Recognition of an Asp23/Gls24 family protein by an antibody Fv

An exposed helix poses a mixed problem for a binder. Its small residues offer little to grip, while its histidines, charged side chains and free backbone groups are already well served by water, so a partner that covers them must replace the hydrogen bonds it displaces. The site considered here, a helix with its neighbouring loops and strands, belongs to an Asp23/Gls24 family envelope stress response protein from Pseudonocardiaceae. All structures and binding outcomes below are computed predictions, and none comes from an experiment.

The target sequence is: MTTVAELAHRIAHAVSADPAVARLDAGSLGLVATYVPGGKVAGVRVASPTGPVVLGVVLYLDRPLPEVTARLRELVRSVAGDMAVNVEVAGVVSTVDDAGELPPR

The starting Fv is: VH: QVQLVQSGAEVKKPGASVKVSCKASGYTFTDYYMNWVRQAPRQGLEWMGMINPDDGDTRYAQKFKDRVTMTRDTSTSTVYMELSSLRSEDTAVYYCARGKVVDDQPIMYYWGQGTLVTVSS VL: DIVMTQTPLSLSVTPGQPASISCRSSESLDSPYPPPALYWYLHKPGQPPQLLIYLLSLRFSGVPDRFSGSGSGTDFTLKISRVEAEDVGVYYCMQSKQYPPTFGGGTKVEIK

Structure prediction before any mutation:
């Protein structure tokens, strides 16, 4: 009924809108992605209509990472159904504004 | 802590232009769209447009596209909104608002304190 | 443009009592990628507008769980389970399904 392509788009839409998510990220090898008609959904890998799901994200460093990753797993389940979700944090973006330099030391 | 600090109140005559600034801090300036929204007295909120600070690309509401110009200065992390050919109905509080674009549509998360622009003879 | 209509225009609520604000869109906000692009903002006196709810039902950072959003199609609701004094202000819904984003006319919430 729901295709892998539809799930990947739905998940990407909801995760991208989370204020702690700076961007979706396919990982260094580009493996966190779902291929769909006309392209790919980077940062969301959906193995089947029942999961598992892997998210690749770059997050803001303004909240504890365990809190954010737990929220993102629940968010995926709320839009895609009860399934296994792994969150891969590909990087963080500092919100400490020491002249806007990134990445921090 | 995300902060958006806008320039101070302006009083303008009809036909003039106004340029409002919005200085961003607490995040990577070029990673997020900046929106402008206004509220005229006894009116609701009205979206005017947005700018991508990374490349300067803009998208304006049809109502304003002939009179509004949005620019940015990445070295100062500042966005500008200029509204020309001012009329009395342009009297409003003007807000900048940081957001994202999802499915080609803006979402606004954090707002500036607002800038009152008064257009009167 | 999608027209957003809010009811009531104002609400006077005894502290600790629930409140419910309705928002209706002129076109369906349903999409192939739920949740709907519907947002709730609170404009407290003397402060900038603040985001309460994004994507229909997701609470923004720091928003208490007494705020909840729901709805589908053209009919949407913000509920406050127990109104507190700090909840006073004007509530706006906003759609961002279709360019340009548009706001409802607002619902003023006051304490009795």
């Amino acid at each position: 009924m729901t295709t892998v392509a539809e799930l990947a788009h739905r998940i990407a839409h909801a995760v991208s809108a989370d204020p702690a998510v700076a961007r979706l990220d396919a990982g260094s090898l580009g493996l966190v992605a779902t291929y769909v008609p006309g392209g790919k959904v980077a940062g969301v890998r959906v193995a089947s209509p029942t999961g598992p799901v892997v998210l690749g994200v770059v997050l803001y460093l303004d909240r504890p990472l365990p809190e954010v990753t737990a929220r993102l797993r629940e968010l995926v389940r709320s839009v895609a159904g009860d399934m296994a979700v792994n969150v891969e944090v590909a990087g963080v973006v500092s919100t400490v504004d020491d002249a806007g330099e990134l990445p921090p030391r | 802590q995300v902060q958006l600090v806008q320039s101070g109140a302006e009083v303008k005559k009809p036909g003039a232009s106004v340029k409002v600034s919005c200085k961003a801090s607490g995040y990577t300036f070029t990673d997020y769209y900046m929106n402008w929204v206004r509220q005229a007295p006894r009116q609701g909120l009205e979206w005017m447009g947005m700018i991508n600070p990374d490349d300067g690309d803009t998208r304006y509401a049809q109502k304003f596209k002939d009179r509004v110009t949005m620019t940015r200065d990445t070295s100062t992390s500042t966005v500008y909104m200029e509204l020309s050919s001012l009329r009395s109905e342009d009297t409003a509080v003007y807000y900048c608002a940081r957001g994202k674009v999802v499915d080609d549509q803006p979402i606004m998360y954090y707002w500036g304190q607002g800038t009152l622009v008064t257009v009167s003879s | 443009d999608i027209v957003m209509t809010q009811t009531p225009l104002s609400l006077s609520v005894t502290p600790g009592q629930p409140a419910s604000i309705s928002c209706r869109s002129s076109e369906s906000l349903d999409s192939p990628y739920p949740p709907p692009a519907l947002y709730w903002y609170l404009h407290k006196p003397g402060q900038p507008p603040q985001l309460l709810i994004y994507l229909l039902s997701l609470r923004f950072s720091g928003v208490p769980d007494r705020f909840s959003g729901s709805g589908s199609g053209t009919d949407f609701t913000l509920k406050i389970s127990r109104v507190e004094a700090e909840d006073v202000g004007v509530y706006y819904c906003m759609q961002s399904k279709q360019y340009p984003p548009t706001f409802g006319g607002g619902t003023k919430v006051e304490i009795k």

Binder residues carry the prefix HC or LC, for heavy or light chain, and residues without a prefix belong to the target. Numbering is sequential along each chain and follows no antibody scheme. At the outset, the third HC loop lies against H13 and the end of its helix, around S16 to V21. The first HC loop reaches Y60, and the first LC loop reaches H9. Each step alters the template, meaning the best design so far, and is judged against it.

The first step is LC P34L + LC K97T. The proline only grazes R10 and H13, and the lysine has no lasting contact with the target. Predicted binding is essentially unchanged, so the template stays. LC L34 now rests against H13, while LC T97 remains out of contact. An added contact evidently need not bring a net gain.

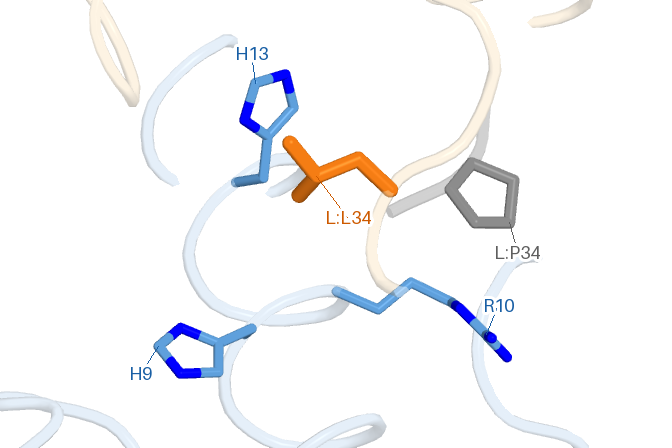
LC P34L beside H9, R10 and H13, with the old side chain in gray, the new one in orange and target residues in blue. Only one of the repeated predictions is pictured each time, with dashes for its possible hydrogen bonds; the text goes by what most predictions agree on, which may be fewer bonds.

Next comes HC V102E + HC D103T + LC Y33L. In the template, the valine lies against S16, the aspartate touches H13 and hydrogen-bonds to it, and the tyrosine leans on H9. The variant ranks far worse, and the model cannot place it reliably on the target. A charge at a close-packed position, the loss of a histidine partner and the removal of a ring could each contribute, but their effects cannot be separated.

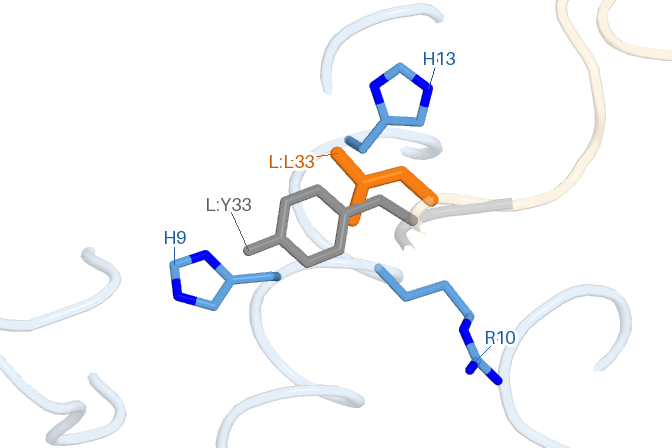
LC Y33L with H9, R10 and H13 of the target.

HC K100Y + LC Y54N replaces a lysine that hydrogen-bonds to the backbone of S16, D18 and V21, together with a framework tyrosine that covers A17. Predicted binding is sharply reduced, and no dependable complex emerges. The end of a helix leaves carbonyl oxygens exposed, and a lysine ammonium group can serve several at once. Tyrosine probably cannot do this job, although uncovering A17 may also matter.

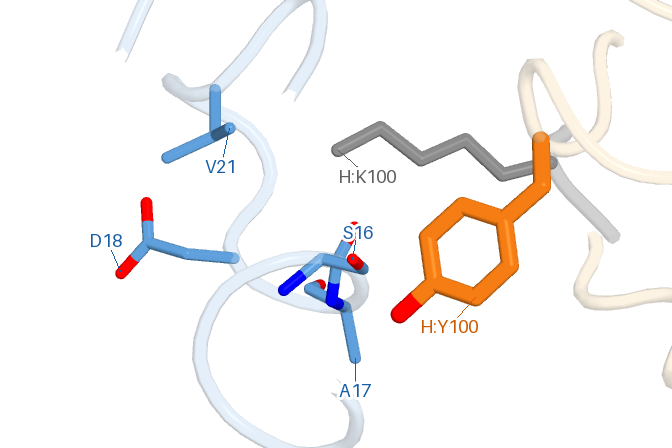
HC K100Y laid onto the template's pose, near S16, A17, D18 and V21.

The single edit HC Y109L concerns a tyrosine that hydrogen-bonds to the backbone of A17 and sits against P19. By the model, this design is much less likely to bind, and its position on the target is uncertain. Leucine is hydrophobic but has neither a hydroxyl nor a flat face to lay on proline, so one or both features appear important.

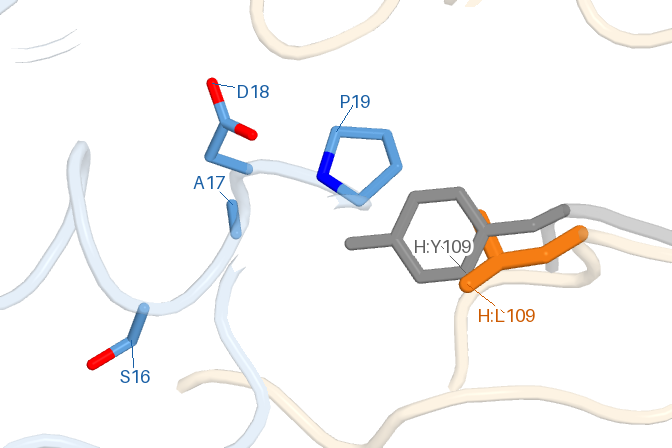
HC Y109L alongside S16, A17, D18 and P19.

In HC D31K + HC K100Q, the aspartate being replaced only brushes Y60, while the lysine is again the donor to the helix end. The pair ranks far below the template and yields no trustworthy pose. Glutamine can donate hydrogen bonds but is shorter and uncharged, which may make it a poor substitute. The charge reversal at HC position 31 could share the blame.

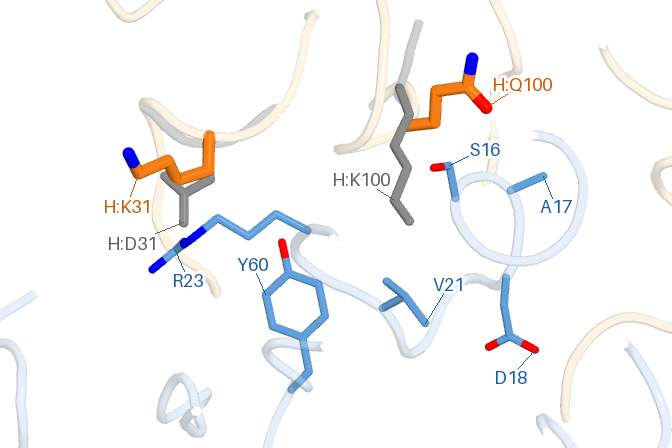
HC K100Q + HC D31K overlaid on the template's pose, with S16, A17, D18, V21, R23 and Y60.

LC P35V exchanges a proline that is in marginal contact with H13. The design ranks about level, and the starting Fv remains the template. Valine merely skims R10 and H13, which suggests that neither residue contributes much with the loop in this arrangement.

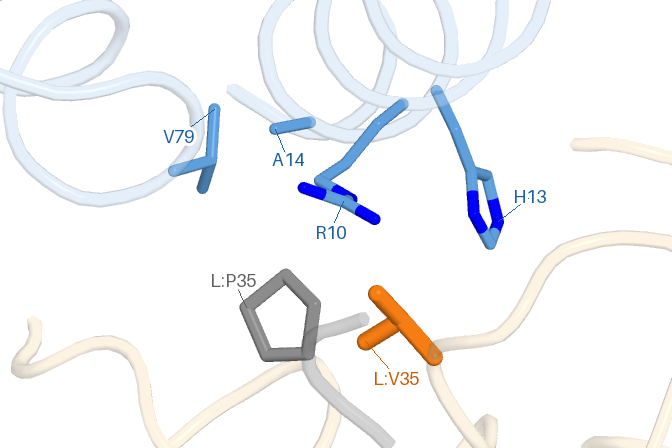
LC P35V near R10, H13, A14 and V79.

The next step, HC Y32F + LC Y33F + LC P34I, alters the tyrosine on Y60, the tyrosine on H9 and the proline at the edge of R10 and H13. Predicted binding is about the same, and the edits are set aside. HC F32 keeps its place on Y60, LC I34 meets H13, and LC F33 lies against E6 while its backbone hydrogen-bonds to R10. Both hydroxyls seem dispensable, yet the new contacts bring no clear advantage.

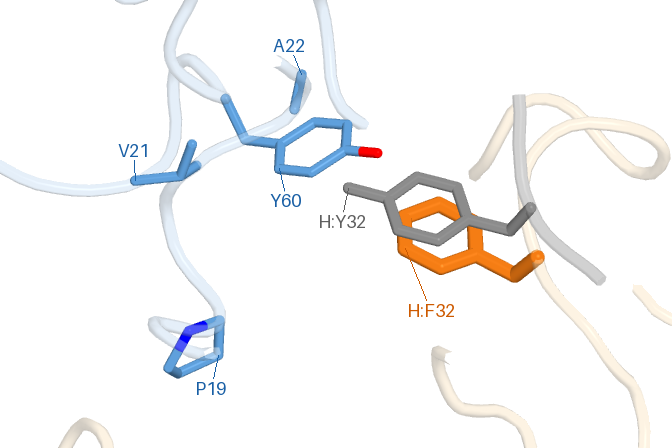
HC Y32F with P19, V21, A22 and Y60.

HC T28I + HC Y32F + LC P34I repeats the edits beside Y60 and H13 and adds one at a threonine with no persistent target contact. This design ranks far better and becomes the template, carrying all three edits forward. HC I28 settles against Y60 and T95, HC F32 stays on Y60, and LC I34 touches H13. Elsewhere, HC D31 gains a hydrogen bond to Y60, and LC Y33 gains contact with E6 and a backbone-to-backbone hydrogen bond with R10.

A fuller nonpolar enclosure of Y60 is a plausible cause. Comparison with the preceding step points toward HC I28, but the two variants also differ at LC position 33, so the credit belongs to the combination.

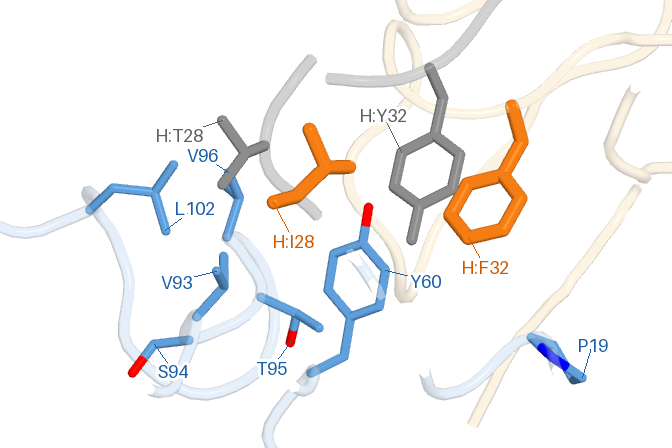
HC T28I + HC Y32F among P19, Y60, V93, S94, T95, V96 and L102.

HC D31N puts an amide in place of the carboxylate that now touches Y60 and hydrogen-bonds to it. Predicted binding is greatly reduced. Asparagine still touches Y60 but makes no hydrogen bond, and the backbone bond between LC Y33 and R10 also disappears. Since the two side chains are nearly the same shape, the likely difference is that a charged carboxylate is the better acceptor for a phenolic hydroxyl.

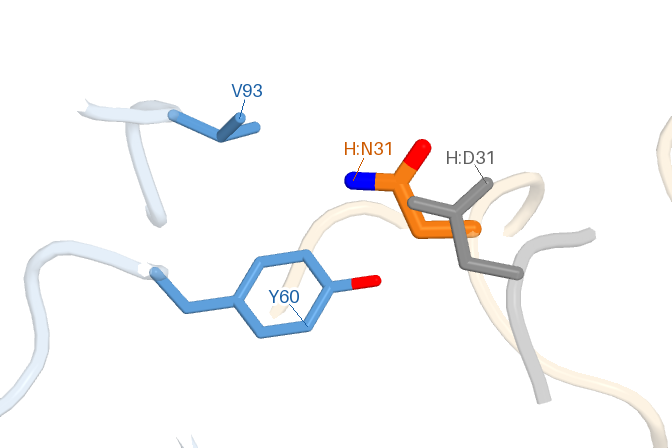
HC D31N next to Y60 and V93.

HC Q105T + LC I34R changes two neighbours of H13, a glutamine that hydrogen-bonds to it and an isoleucine that rests on it. The result ranks worse. HC T105 loses steady contact, LC R34 still lies against H13, and LC P32 picks up contact with E6. Threonine is probably too short to reach the histidine, and arginine may be unwelcome so near the positive charge of R10.

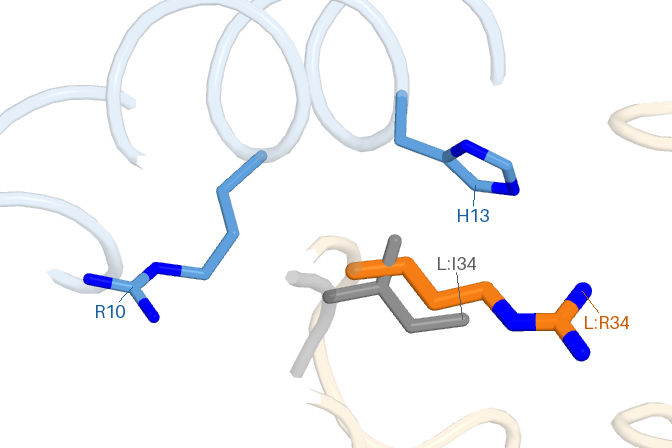
LC I34R beside R10 and H13.

In LC Y33F + LC K97L, the tyrosine contacts E6 and H9 and shares a backbone hydrogen bond with R10, whereas the lysine makes no regular contact. Predicted binding is improved, and both edits enter the template. LC F33 preserves the tyrosine's interactions and LC L97 stays off the target, but LC P32 now presses on E6 and LC P35 on H13. The loop may be seating more closely. Each position has been edited before, in other combinations, without benefit, and the contacts do not reveal which edit helps here.

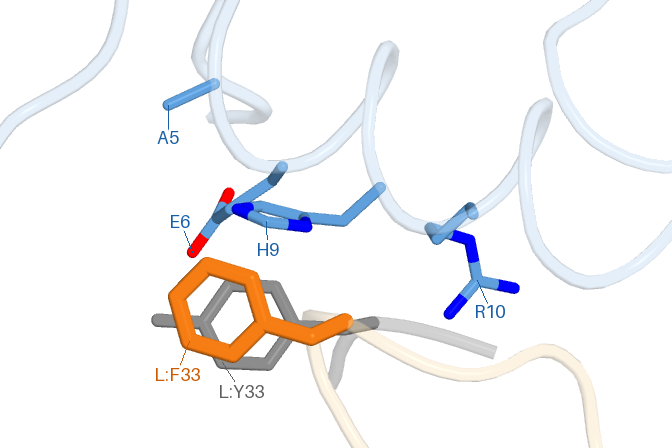
LC Y33F with A5, E6, H9 and R10.

HC F32H + HC D103L replaces the phenyl ring on Y60 and the aspartate hydrogen-bonded to H13. The model finds this variant far less likely to bind. Both new residues touch the same partners as the old, but leucine cannot form the hydrogen bond, and HC I28 loses contact with Y60. The cost could come from a more polar ring disturbing the cluster around Y60, from depriving H13 of an acceptor, or from both.

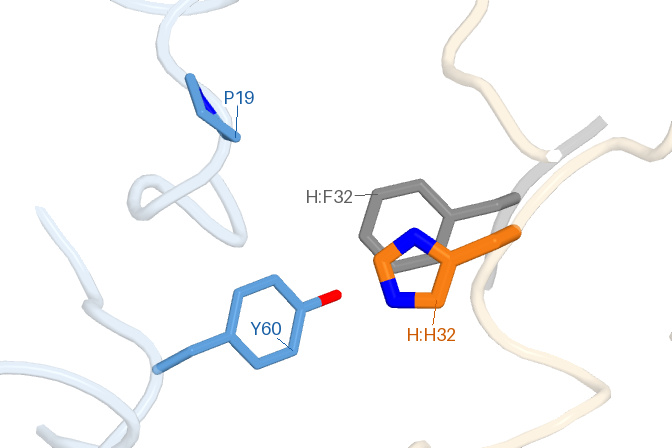
HC F32H near P19 and Y60.

LC A37Q lengthens an alanine that has no consistent contact with the target. It ranks better and is adopted into the template. The glutamine hydrogen-bonds to H13, and HC Q105 gains packing against the same residue. The longer side chain apparently spans a gap that alanine cannot, bringing a polar partner to an increasingly enclosed histidine.

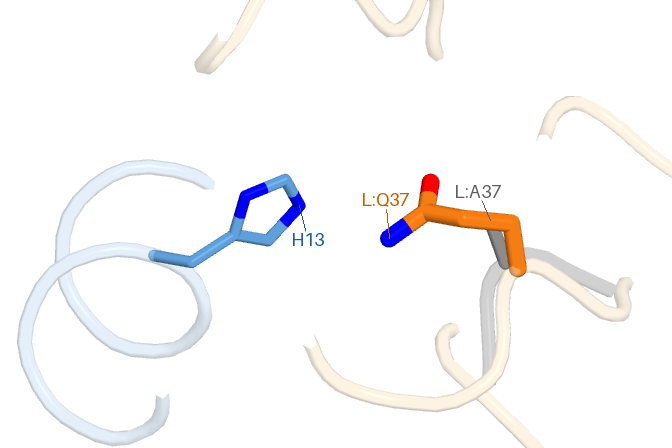
LC A37Q and the target's H13.

HC K100E reverses the charge of the lysine that engages the backbone of S16, D18 and V21. Predicted binding falls steeply, leaving no reliable pose. Here the lysine is changed alone, so its importance is clear. A carboxylate has no hydrogen to donate and should be repelled by carbonyl oxygens, and a need for a positive donor would also fit the tyrosine and glutamine variants.

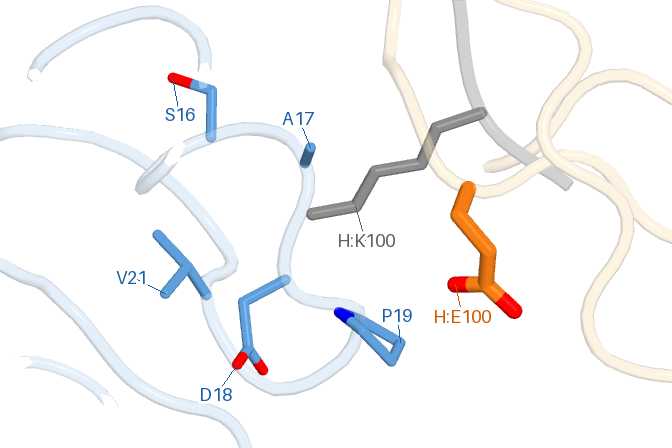
HC K100E placed on the template's pose, with S16, A17, D18, P19 and V21.

HC V102D + LC P32Y alters a valine now lying across H13, S16 and A17, and a proline that touches E6 and hydrogen-bonds through its backbone to R10. The design ranks much worse, and the model settles on no convincing complex. Burying an acid against the helix is probably costly, in keeping with the earlier variant containing HC V102E. Neither acid is tested alone, however, and the tyrosine could distort the LC loop.

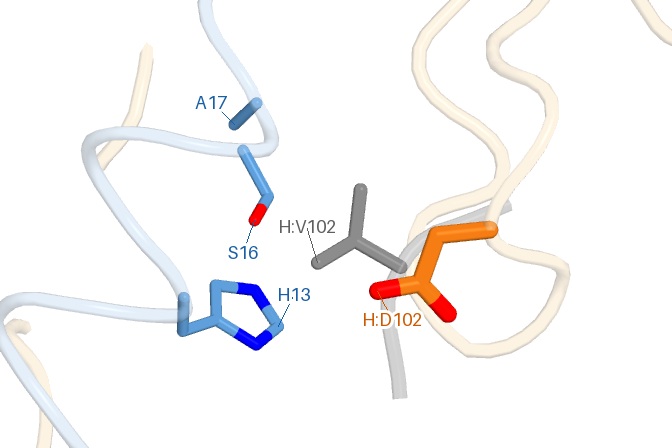
HC V102D superposed on the template's pose, beside H13, S16 and A17.

LC Q98E adds a negative charge at a glutamine with no stable target contact. Predicted binding is effectively unchanged, and the template is kept. The glutamate is equally uninvolved, presumably because it lies too far from the target to matter.

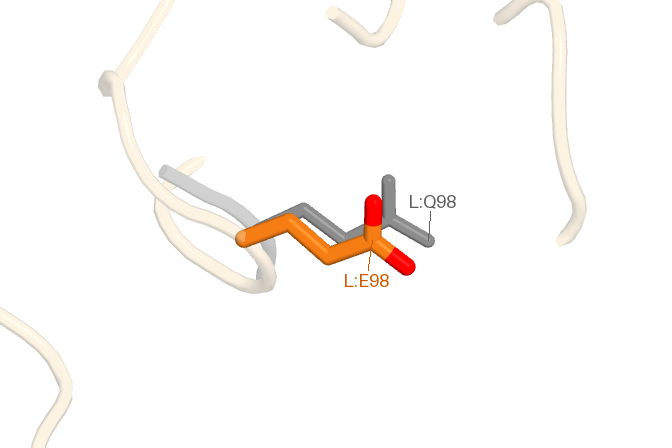
LC Q98E, with no target residue close enough to be drawn.

LC P35V is then tried on the present template, where the proline sits against both R10 and H13. This time it ranks worse. Valine contacts V79 instead, and H13 loses its hydrogen bond with HC D103 and its packing with HC Q105 and LC L55. A new hydrogen bond from LC Y54 to D18 and contact between LC L55 and A17 do not compensate. An edit that is neutral when the proline is barely engaged seems to become costly once that proline helps organize the residues around H13.

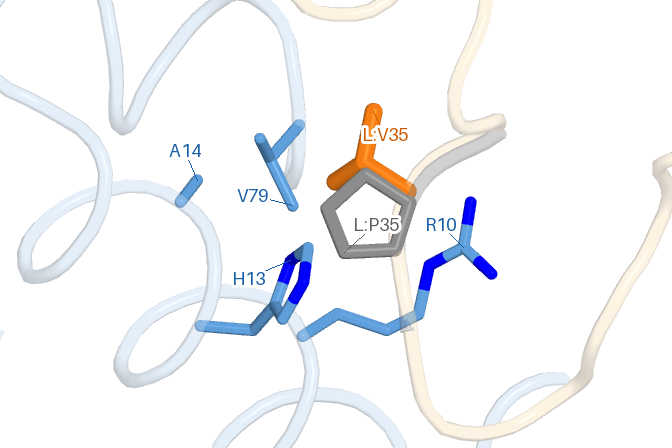
LC P35V shown with R10, H13, A14 and V79.

The best design overall is therefore HC T28I + HC Y32F + LC Y33F + LC P34I + LC A37Q + LC K97L. It ranks far better than the starting Fv, and its interface is predicted with confidence.

Its sequence is: VH: QVQLVQSGAEVKKPGASVKVSCKASGYIFTDFYMNWVRQAPRQGLEWMGMINPDDGDTRYAQKFKDRVTMTRDTSTSTVYMELSSLRSEDTAVYYCARGKVVDDQPIMYYWGQGTLVTVSS VL: DIVMTQTPLSLSVTPGQPASISCRSSESLDSPFIPPQLYWYLHKPGQPPQLLIYLLSLRFSGVPDRFSGSGSGTDFTLKISRVEAEDVGVYYCMQSLQYPPTFGGGTKVEIK

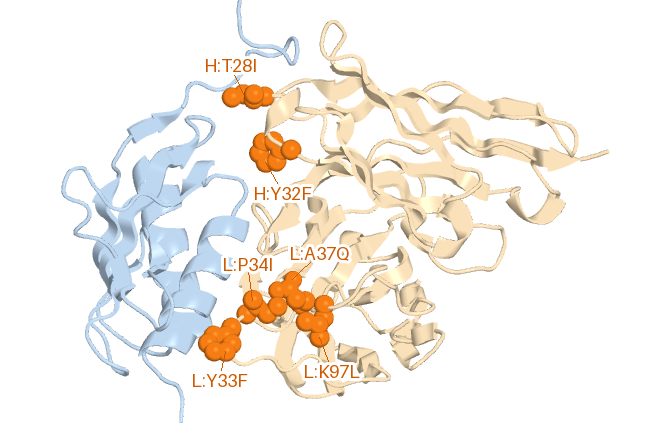
The whole final complex, with the target in pale blue, the binder in pale orange and the side chains that differ from the start as orange spheres.

The predictions favor a binder that satisfies the exposed backbone at the helix end. This calls for the positive donor of HC K100, directed at S16, D18 and V21, and the hydroxyl-bearing ring of HC Y109, bonded to A17 and resting on P19. Nonpolar surface from HC V102, HC I107 and LC Y54 covers the small residues nearby. At Y60, the preferred arrangement combines the hydrophobic HC I28 and HC F32 with the carboxylate of HC D31.

Along the helix, the model favors surrounding H13 with hydrogen-bonding partners, HC D103 and LC Q37, and with packing from HC Q105, LC I34, LC P35 and LC L55. The ring of LC F33 lies over E6 and H9, while the adjacent loop backbone engages R10.

The clearest things to avoid are replacing HC K100, trading HC Y109 for leucine, turning HC D31 into its amide, and disturbing LC P35 once it is seated. Combined edits also argue, less directly, against an acid in place of HC V102, histidine in place of HC F32, arginine in place of LC I34, and the removal of polar partners from H13.